The binder covers a mostly helical face of an EthD domain-containing protein from Bacillaceae, where polar helix residues border hydrophobic side chains from neighboring strands. It is a nanobody, numbered here sequentially along its chain rather than by an antibody scheme. Every structure and outcome below comes from computer modelling, not measurement.

Target: MAKIMVIYQEPKDVAEFKQYYENNHMALVKDVPNVKHAEVNYVSAAMNTDKPYFLTATIEFGSKEQLEDAMQSPAWAKVSEDGQNMMKFLDEPPLLLITE

Starting nanobody: EVQLVESGGGLVQAGDSLRLSCTASGRITSSNAMAWFRQAPGKEREFVSVILTGFSYTDYADSVRGRFSISADSAKNTVYLQMNSLKPEDTAVYYCAVVNIFRVRNVRWKEDYDHWGQGTQVTVSS

Here is the predicted structure of the unmutated complex.
């Protein structure tokens, strides 16, 4: 099993970002091959940090090999490009974690 | 085995701009991180910038943030470092490096990179 966790800090406009993320960005993620599960969670509290963490997204694949294959796909390229589009809503780039 | 060739170094004045290039001989995929490090005389090699093309993600050392910009041209297997507002403290040999993200613990750590270029000298006179 392999997962990508993406952790966003609070956007410039919360309502605008949520609409774009849920309706545009996550729609692109649905086309990515080999996705076993995708989960979006909004942060209600953050402890022991000064960072205004806002949203976590977790995308699960069956293996590192399936994740690496997905990263070669045209659908992945669209998600990656849209990540750049989302930077207009953000003051900081998201954290990217790859987990088991 | 991938080989990396840096170019674009030189002698410039403080305040000038310079663009470095790093071309890979082998294919660079979305699973690779490509980074710039630099080493001044008598100092350890230090992180400058990284790009993860598969995530459209870039990061920078605090000392260069806002002045340097990393980018990539995947069709040419090339990564660039645009260096603006250069200071004498930026004088160093600049090294390009690459690693597969599934073998790295931290893309800022020089010890995690598999392949290195020969380096290109940047000298900034006051």
């Amino acid at each position: 099993m392999a997962k990508i966790m993406v952790i966003y800090q609070e956007p410039k406009d919360v309502a605008e970002f949520k609409q774009y993320y849920e309706n545009n960005h996550m729609a692109l993620v649905k086309d990515v091959p080999n996705v076993k599960h995708a989960e979006v969670n909004y942060v209600s509290a953050a402890m022991n940090t000064d960072k205004p963490y806002f949203l976590t997204a977790t995308i699960e694949f069956g293996s590192k090999e399936q994740l690496e294959d997905a990263m070669q796909s045209p659908a992945w390229a669209k998600v990656s490009e849209d990540g750049q589009n989302m930077m207009k809503f953000l003051d900081e780039p998201p954290l990217l974690l790859i987990t088991e | 085995e991938v080989q990396l060739v840096e170019s674009g170094g030189g002698l410039v004045q403080a305040g000038d701009s310079l663009r470095l290039s790093c071309t890979a001989s082998g294919r660079i995929t979305s699973s690779n991180a490509m980074a710039w490090f630099r080493q001044a005389p008598g100092k350890e090699r230090e992180f400058v910038s990284v790009i993860l093309t598969g995530f459209s993600y870039t990061d920078y050392a605090d000392s260069v943030r806002g002045r340097f910009s990393i980018s990539a041209d995947s069709a040419k297997n090339t990564v660039y470092l645009q260096m603006n507002s250069l200071k004498p403290e930026d004088t160093a040999v600049y090294y390009c490096a690459v690693v597969n993200i599934f073998r790295v613990r931290n893309v800022r750590w020089k010890e995690d990179y598999d392949h290195w270029g020969q380096g290109t000298q940047v000298t900034v006179s006051s």

The nanobody's CDR1 loop sits by target residues E68, M71 and Q72. CDR2 reaches W76, S80 and L96, while CDR3 lies between the helix carrying K64 and the strand residue I98. Each mutant is built on and compared with the template, the best design so far. Edits are always to the nanobody.

## Mutant 1: T29I and Y57F

In CDR1, T29 only grazes the target's Q72, and in CDR2, Y57 rests on its L96. The mutant ranks worse. I29 remains peripheral, while F57 has no stable contact. The missing hydroxyl may matter, but this pair cannot separate the edits.

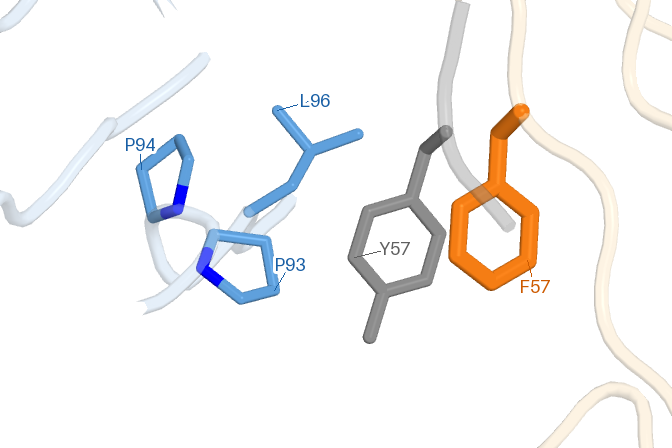
Y57F near target P93, P94 and L96, with the old side chain gray, the new one orange and target residues blue. Here and below, any dashes link polar atoms that lie close in one sampled model; the text follows the consensus of the predictions, so the two can differ.

## Mutant 2: F102Y

F102, in CDR3, nestles among the target's K64, L67, E68, M71 and I98. Adding a hydroxyl is computed to be highly unfavorable, and the model cannot place the nanobody reliably. A longer, polar-tipped ring probably fits poorly against this largely greasy patch.

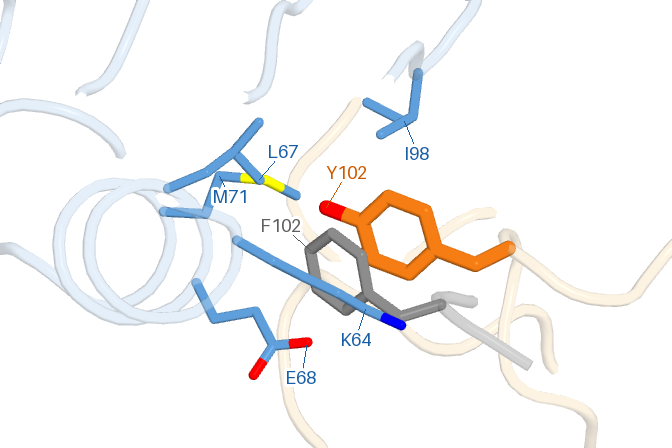
F102Y with target K64, L67, E68, M71 and I98.

## Mutant 3: G54L and F102V

G54, in CDR2, hydrogen-bonds through its backbone to the target's W76, and F102 fills the patch around target L67. This pair ranks far worse, with no dependable binding pose. Leucine could crowd the CDR2 loop, valine could be too short, or both.

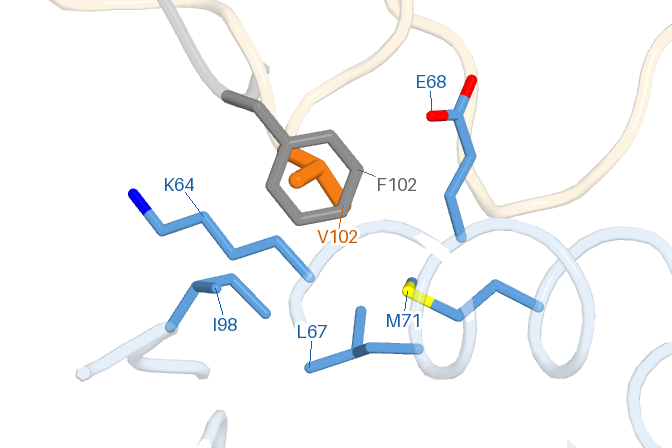
F102V with target K64, L67, E68, M71 and I98.

## Mutant 4: F55S

The F55 ring in CDR2 lies against the target's I4, M71, W76 and L96. Serine here is expected to reduce affinity sharply. No convincing complex emerges, likely because a small polar residue leaves that hydrophobic pocket empty.

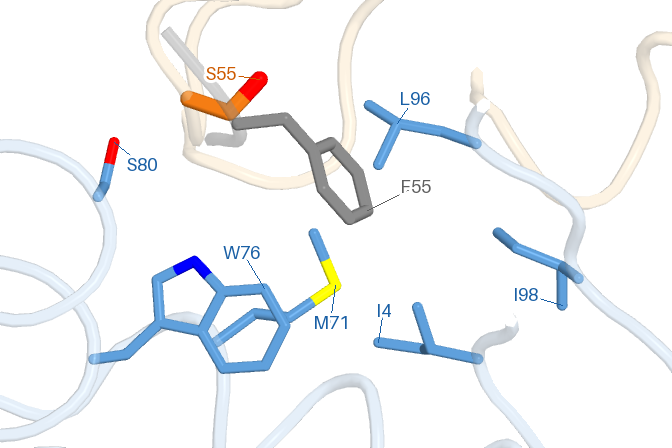
F55S laid onto the template's pose, with target I4, M71, W76, S80, L96 and I98.

## Mutant 5: S30R

S30, in CDR1, touches the target's M71 and hydrogen-bonds to its backbone and to Q72. Arginine ranks better, and S30R enters the template.

R30 hydrogen-bonds to the backbone of target M71, Q72 and S73 while leaning on M71 and A77. Exposed carbonyls at a helix end are natural partners for arginine, which plausibly explains the gain. The nanobody's S31 also meets M71, and its N100 bonds to E68.

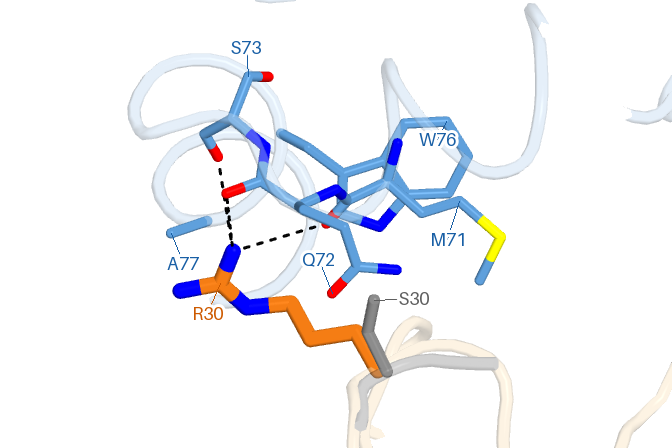
S30R with target M71, Q72, S73, W76 and A77.

## Mutant 6: R30L

Leucine now replaces the arginine that bonds to the target backbone from M71 to S73. The edit is computed to be unfavorable. L30 still touches M71, but its side chain cannot donate hydrogen bonds, suggesting that packing alone is insufficient here. In CDR2, S56 also loses some bonding to target S80.

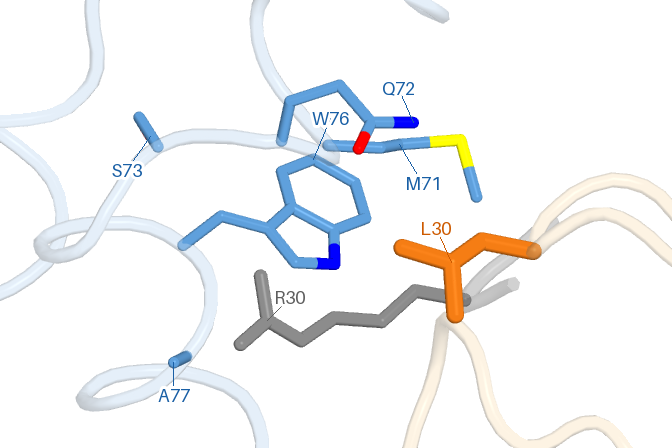
R30L with target M71, Q72, S73, W76 and A77.

## Mutant 7: S56Y and F102L

S56 hydrogen-bonds to the target's S80 and touches Q84, while F102 occupies the patch around target L67. Together these edits are expected to enhance affinity, and both join the template.

Y56 keeps a backbone bond to S80 and spreads over target G83, Q84 and M87. L102 gives up M71 but holds L67, E68 and I98, and its backbone bonds to K64. Broader helix coverage or an easier CDR3 fit could be responsible; neither edit is tested alone.

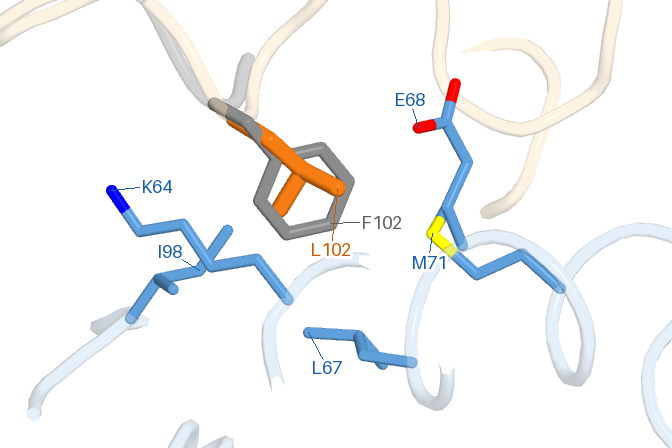
F102L with target K64, L67, E68, M71 and I98.

## Mutant 8: N32D

N32, in CDR1, has no lasting contact with the target. The mutant ranks about level with the template, which stays as it is. D32 makes no stable contact either, so the added charge probably has little to act on.

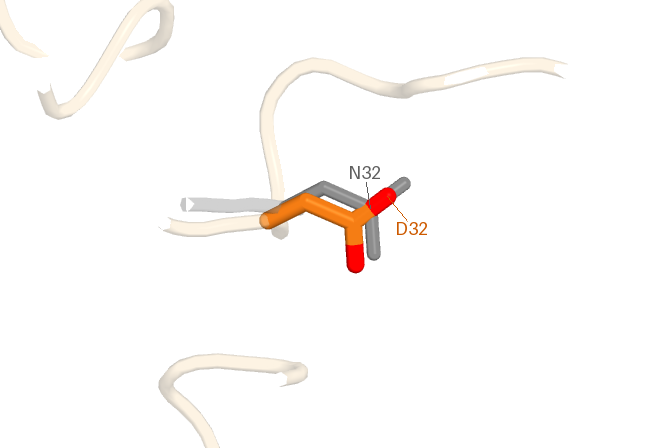
N32D, with no target residue near enough to draw.

## Mutant 9: I101V and L102I

In CDR3, I101 touches the target's I98, and L102 rests on L67, E68 and I98. These conservative swaps rank worse. V101 reaches M71 and I98, but I102 loses L67 and I98, lying against K64 and E68 instead. Branching close to the backbone may suit position 102 poorly, though I101V could contribute.

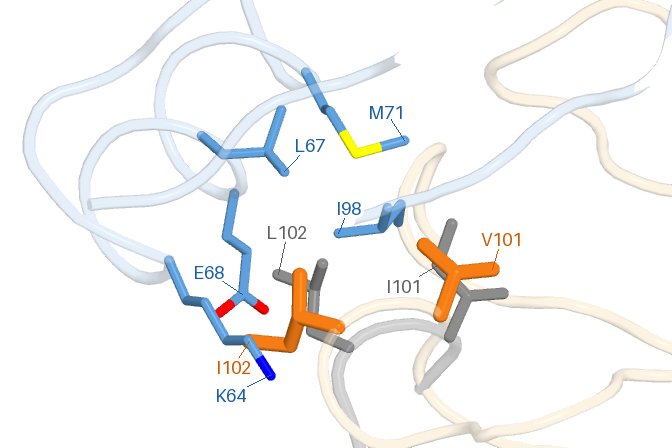
I101V and L102I with target K64, L67, E68, M71 and I98.

## Mutant 10: T53R

T53 sits in CDR2 without a steady target contact. Arginine is computed to be favorable, so T53R is carried forward. R53 has no steady contact of its own, but the nanobody's Y57 gains packing against target M87 and P94. The effect may be indirect, through loop shape, and the contacts do not show how.

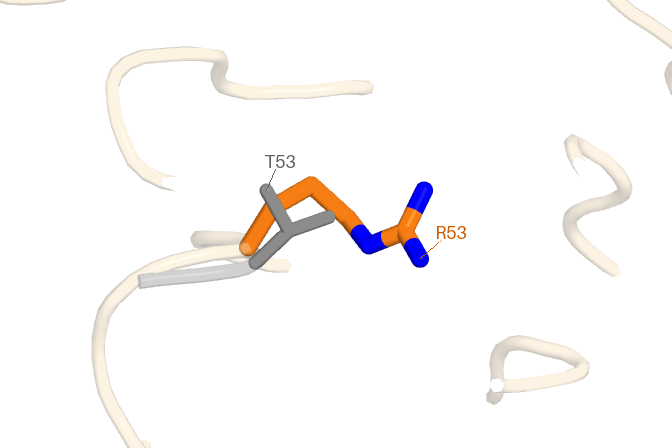
T53R, with no target residue near enough to draw.

## Mutant 11: Y57F

Y57 now lies against the target's M87, P93 and P94. Removing its hydroxyl, this time as a lone edit, is expected to reduce affinity. F57 touches P94 and L96, and neighboring Y56 loses target G83, M87 and its bond to S80. The hydroxyl seems to help position this stretch of loop, although no hydrogen bond from it to the target is seen.

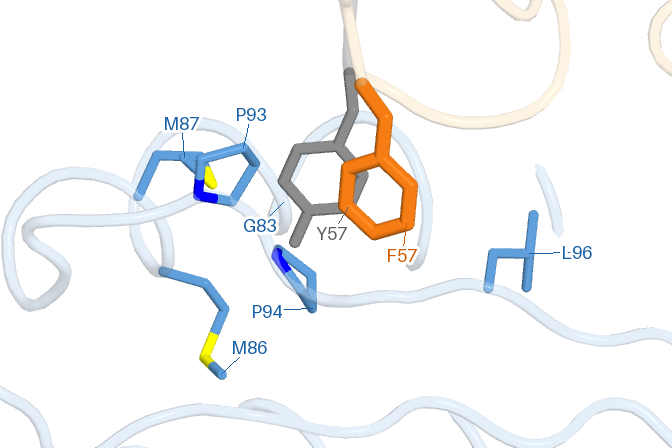
Y57F with target G83, M86, M87, P93, P94 and L96.

## Mutant 12: Y57V

Valine takes the place of the same ring, which spans target M87, P93 and P94. This mutant ranks worse. V57 reaches only L96, and Y56 again slips off G83 and M87, suggesting that the adjacent tyrosines support each other.

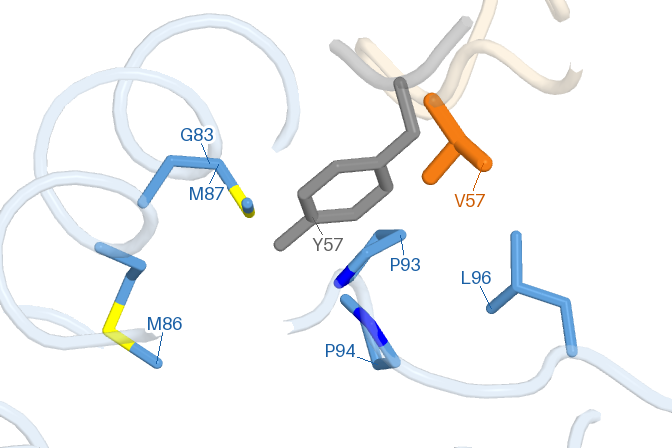
Y57V with target G83, M86, M87, P93, P94 and L96.

## Mutant 13: R30G

R30 grips the target backbone from M71 to S73 and rests on M71 and Q72. Deleting its side chain is computed to be strongly unfavorable. G30 scarcely brushes M71, and the nanobody's S31 lets go of target E68. Its R27 and T29 pick up Q72, apparently too little to make up for a loosened CDR1.

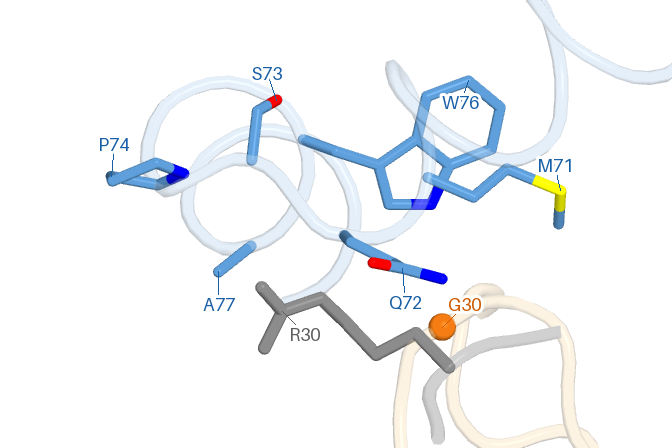
R30G with target M71, Q72, S73, P74, W76 and A77.

## Mutant 14: R30F and Y56H

R30 holds the helix end around target Q72, while Y56 covers target G83, Q84 and M87. A large drop in affinity is expected for this pair. F30 only skims the surface, H56 shifts to target S80 and E81, and Y57 loses its packing. Both loops appear disturbed, and the edits' shares cannot be separated.

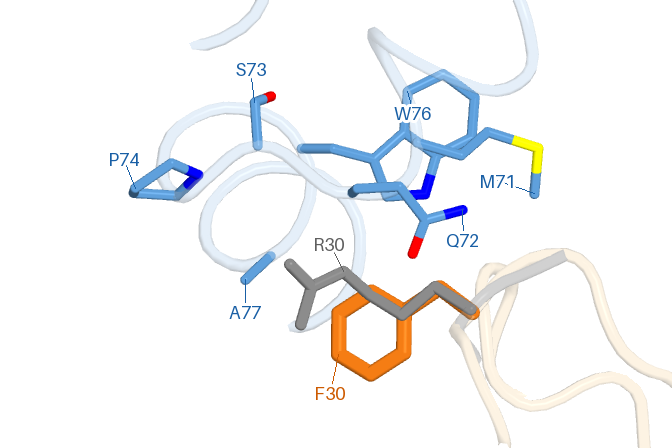
R30F with target M71, Q72, S73, P74, W76 and A77.

## Mutant 15: F55Y

F55 sits against the target's M71, W76 and L96. Tyrosine ranks much worse. Y55 retains only L96, while the nanobody's Y57 loses M87 and its I101 loses M71. The pocket likely cannot accommodate a hydroxyl, so the ring is displaced.

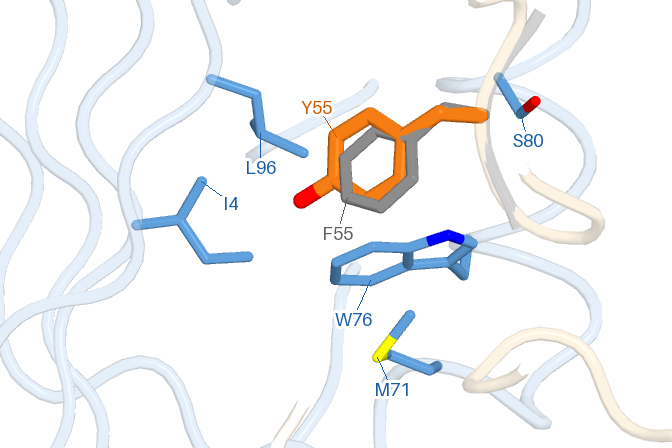
F55Y with target I4, M71, W76, S80 and L96.

## Mutant 16: S31Y

S31, in CDR1, hydrogen-bonds to the target's E68 and tucks against E68 and M71. The edit is computed to be very unfavorable, leaving no trustworthy pose. A bulky ring probably has no room so close to the helix.

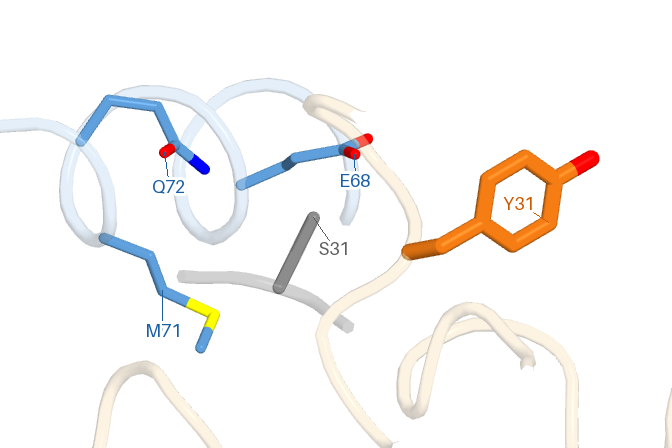
S31Y laid onto the template's pose, with target E68, M71 and Q72.

## The resulting design

Mutant 10 is the best overall, carrying S30R, T53R, S56Y and F102L. It ranks far better than the starting nanobody, and its interface is predicted with confidence.

Final nanobody: EVQLVESGGGLVQAGDSLRLSCTASGRITRSNAMAWFRQAPGKEREFVSVILRGFYYTDYADSVRGRFSISADSAKNTVYLQMNSLKPEDTAVYYCAVVNILRVRNVRWKEDYDHWGQGTQVTVSS

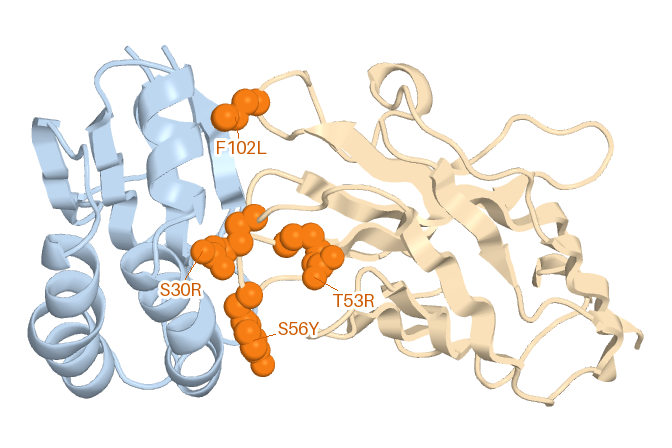
The final complex, with the target pale blue, the nanobody pale orange and side chains that differ from the start as orange spheres.

## What this target wants

In CDR1, the predictions favor arginine at position 30, offering hydrogen bonds to the target backbone from M71 to S73, and a small polar residue at 31 beside target E68. In CDR2, they favor phenylalanine at 55 against target M71, W76 and L96, and tyrosine at 57 by target M87, P93 and P94. Arginine at 53 appears to help indirectly. Glycine at 54 and tyrosine at 56 belong to the best design, but are never varied alone.

In CDR3, N100 bonds to target E68 and I101 touches M71. Position 102 appears to need a sizeable nonpolar side chain against target L67, with leucine favored in combination with Y56.

The predictions argue against tyrosine at 31, 55 or 102, serine at 55, leucine or glycine at 30, and phenylalanine or valine at 57. Valine and isoleucine at 102 also look doubtful, though each appears only alongside another edit.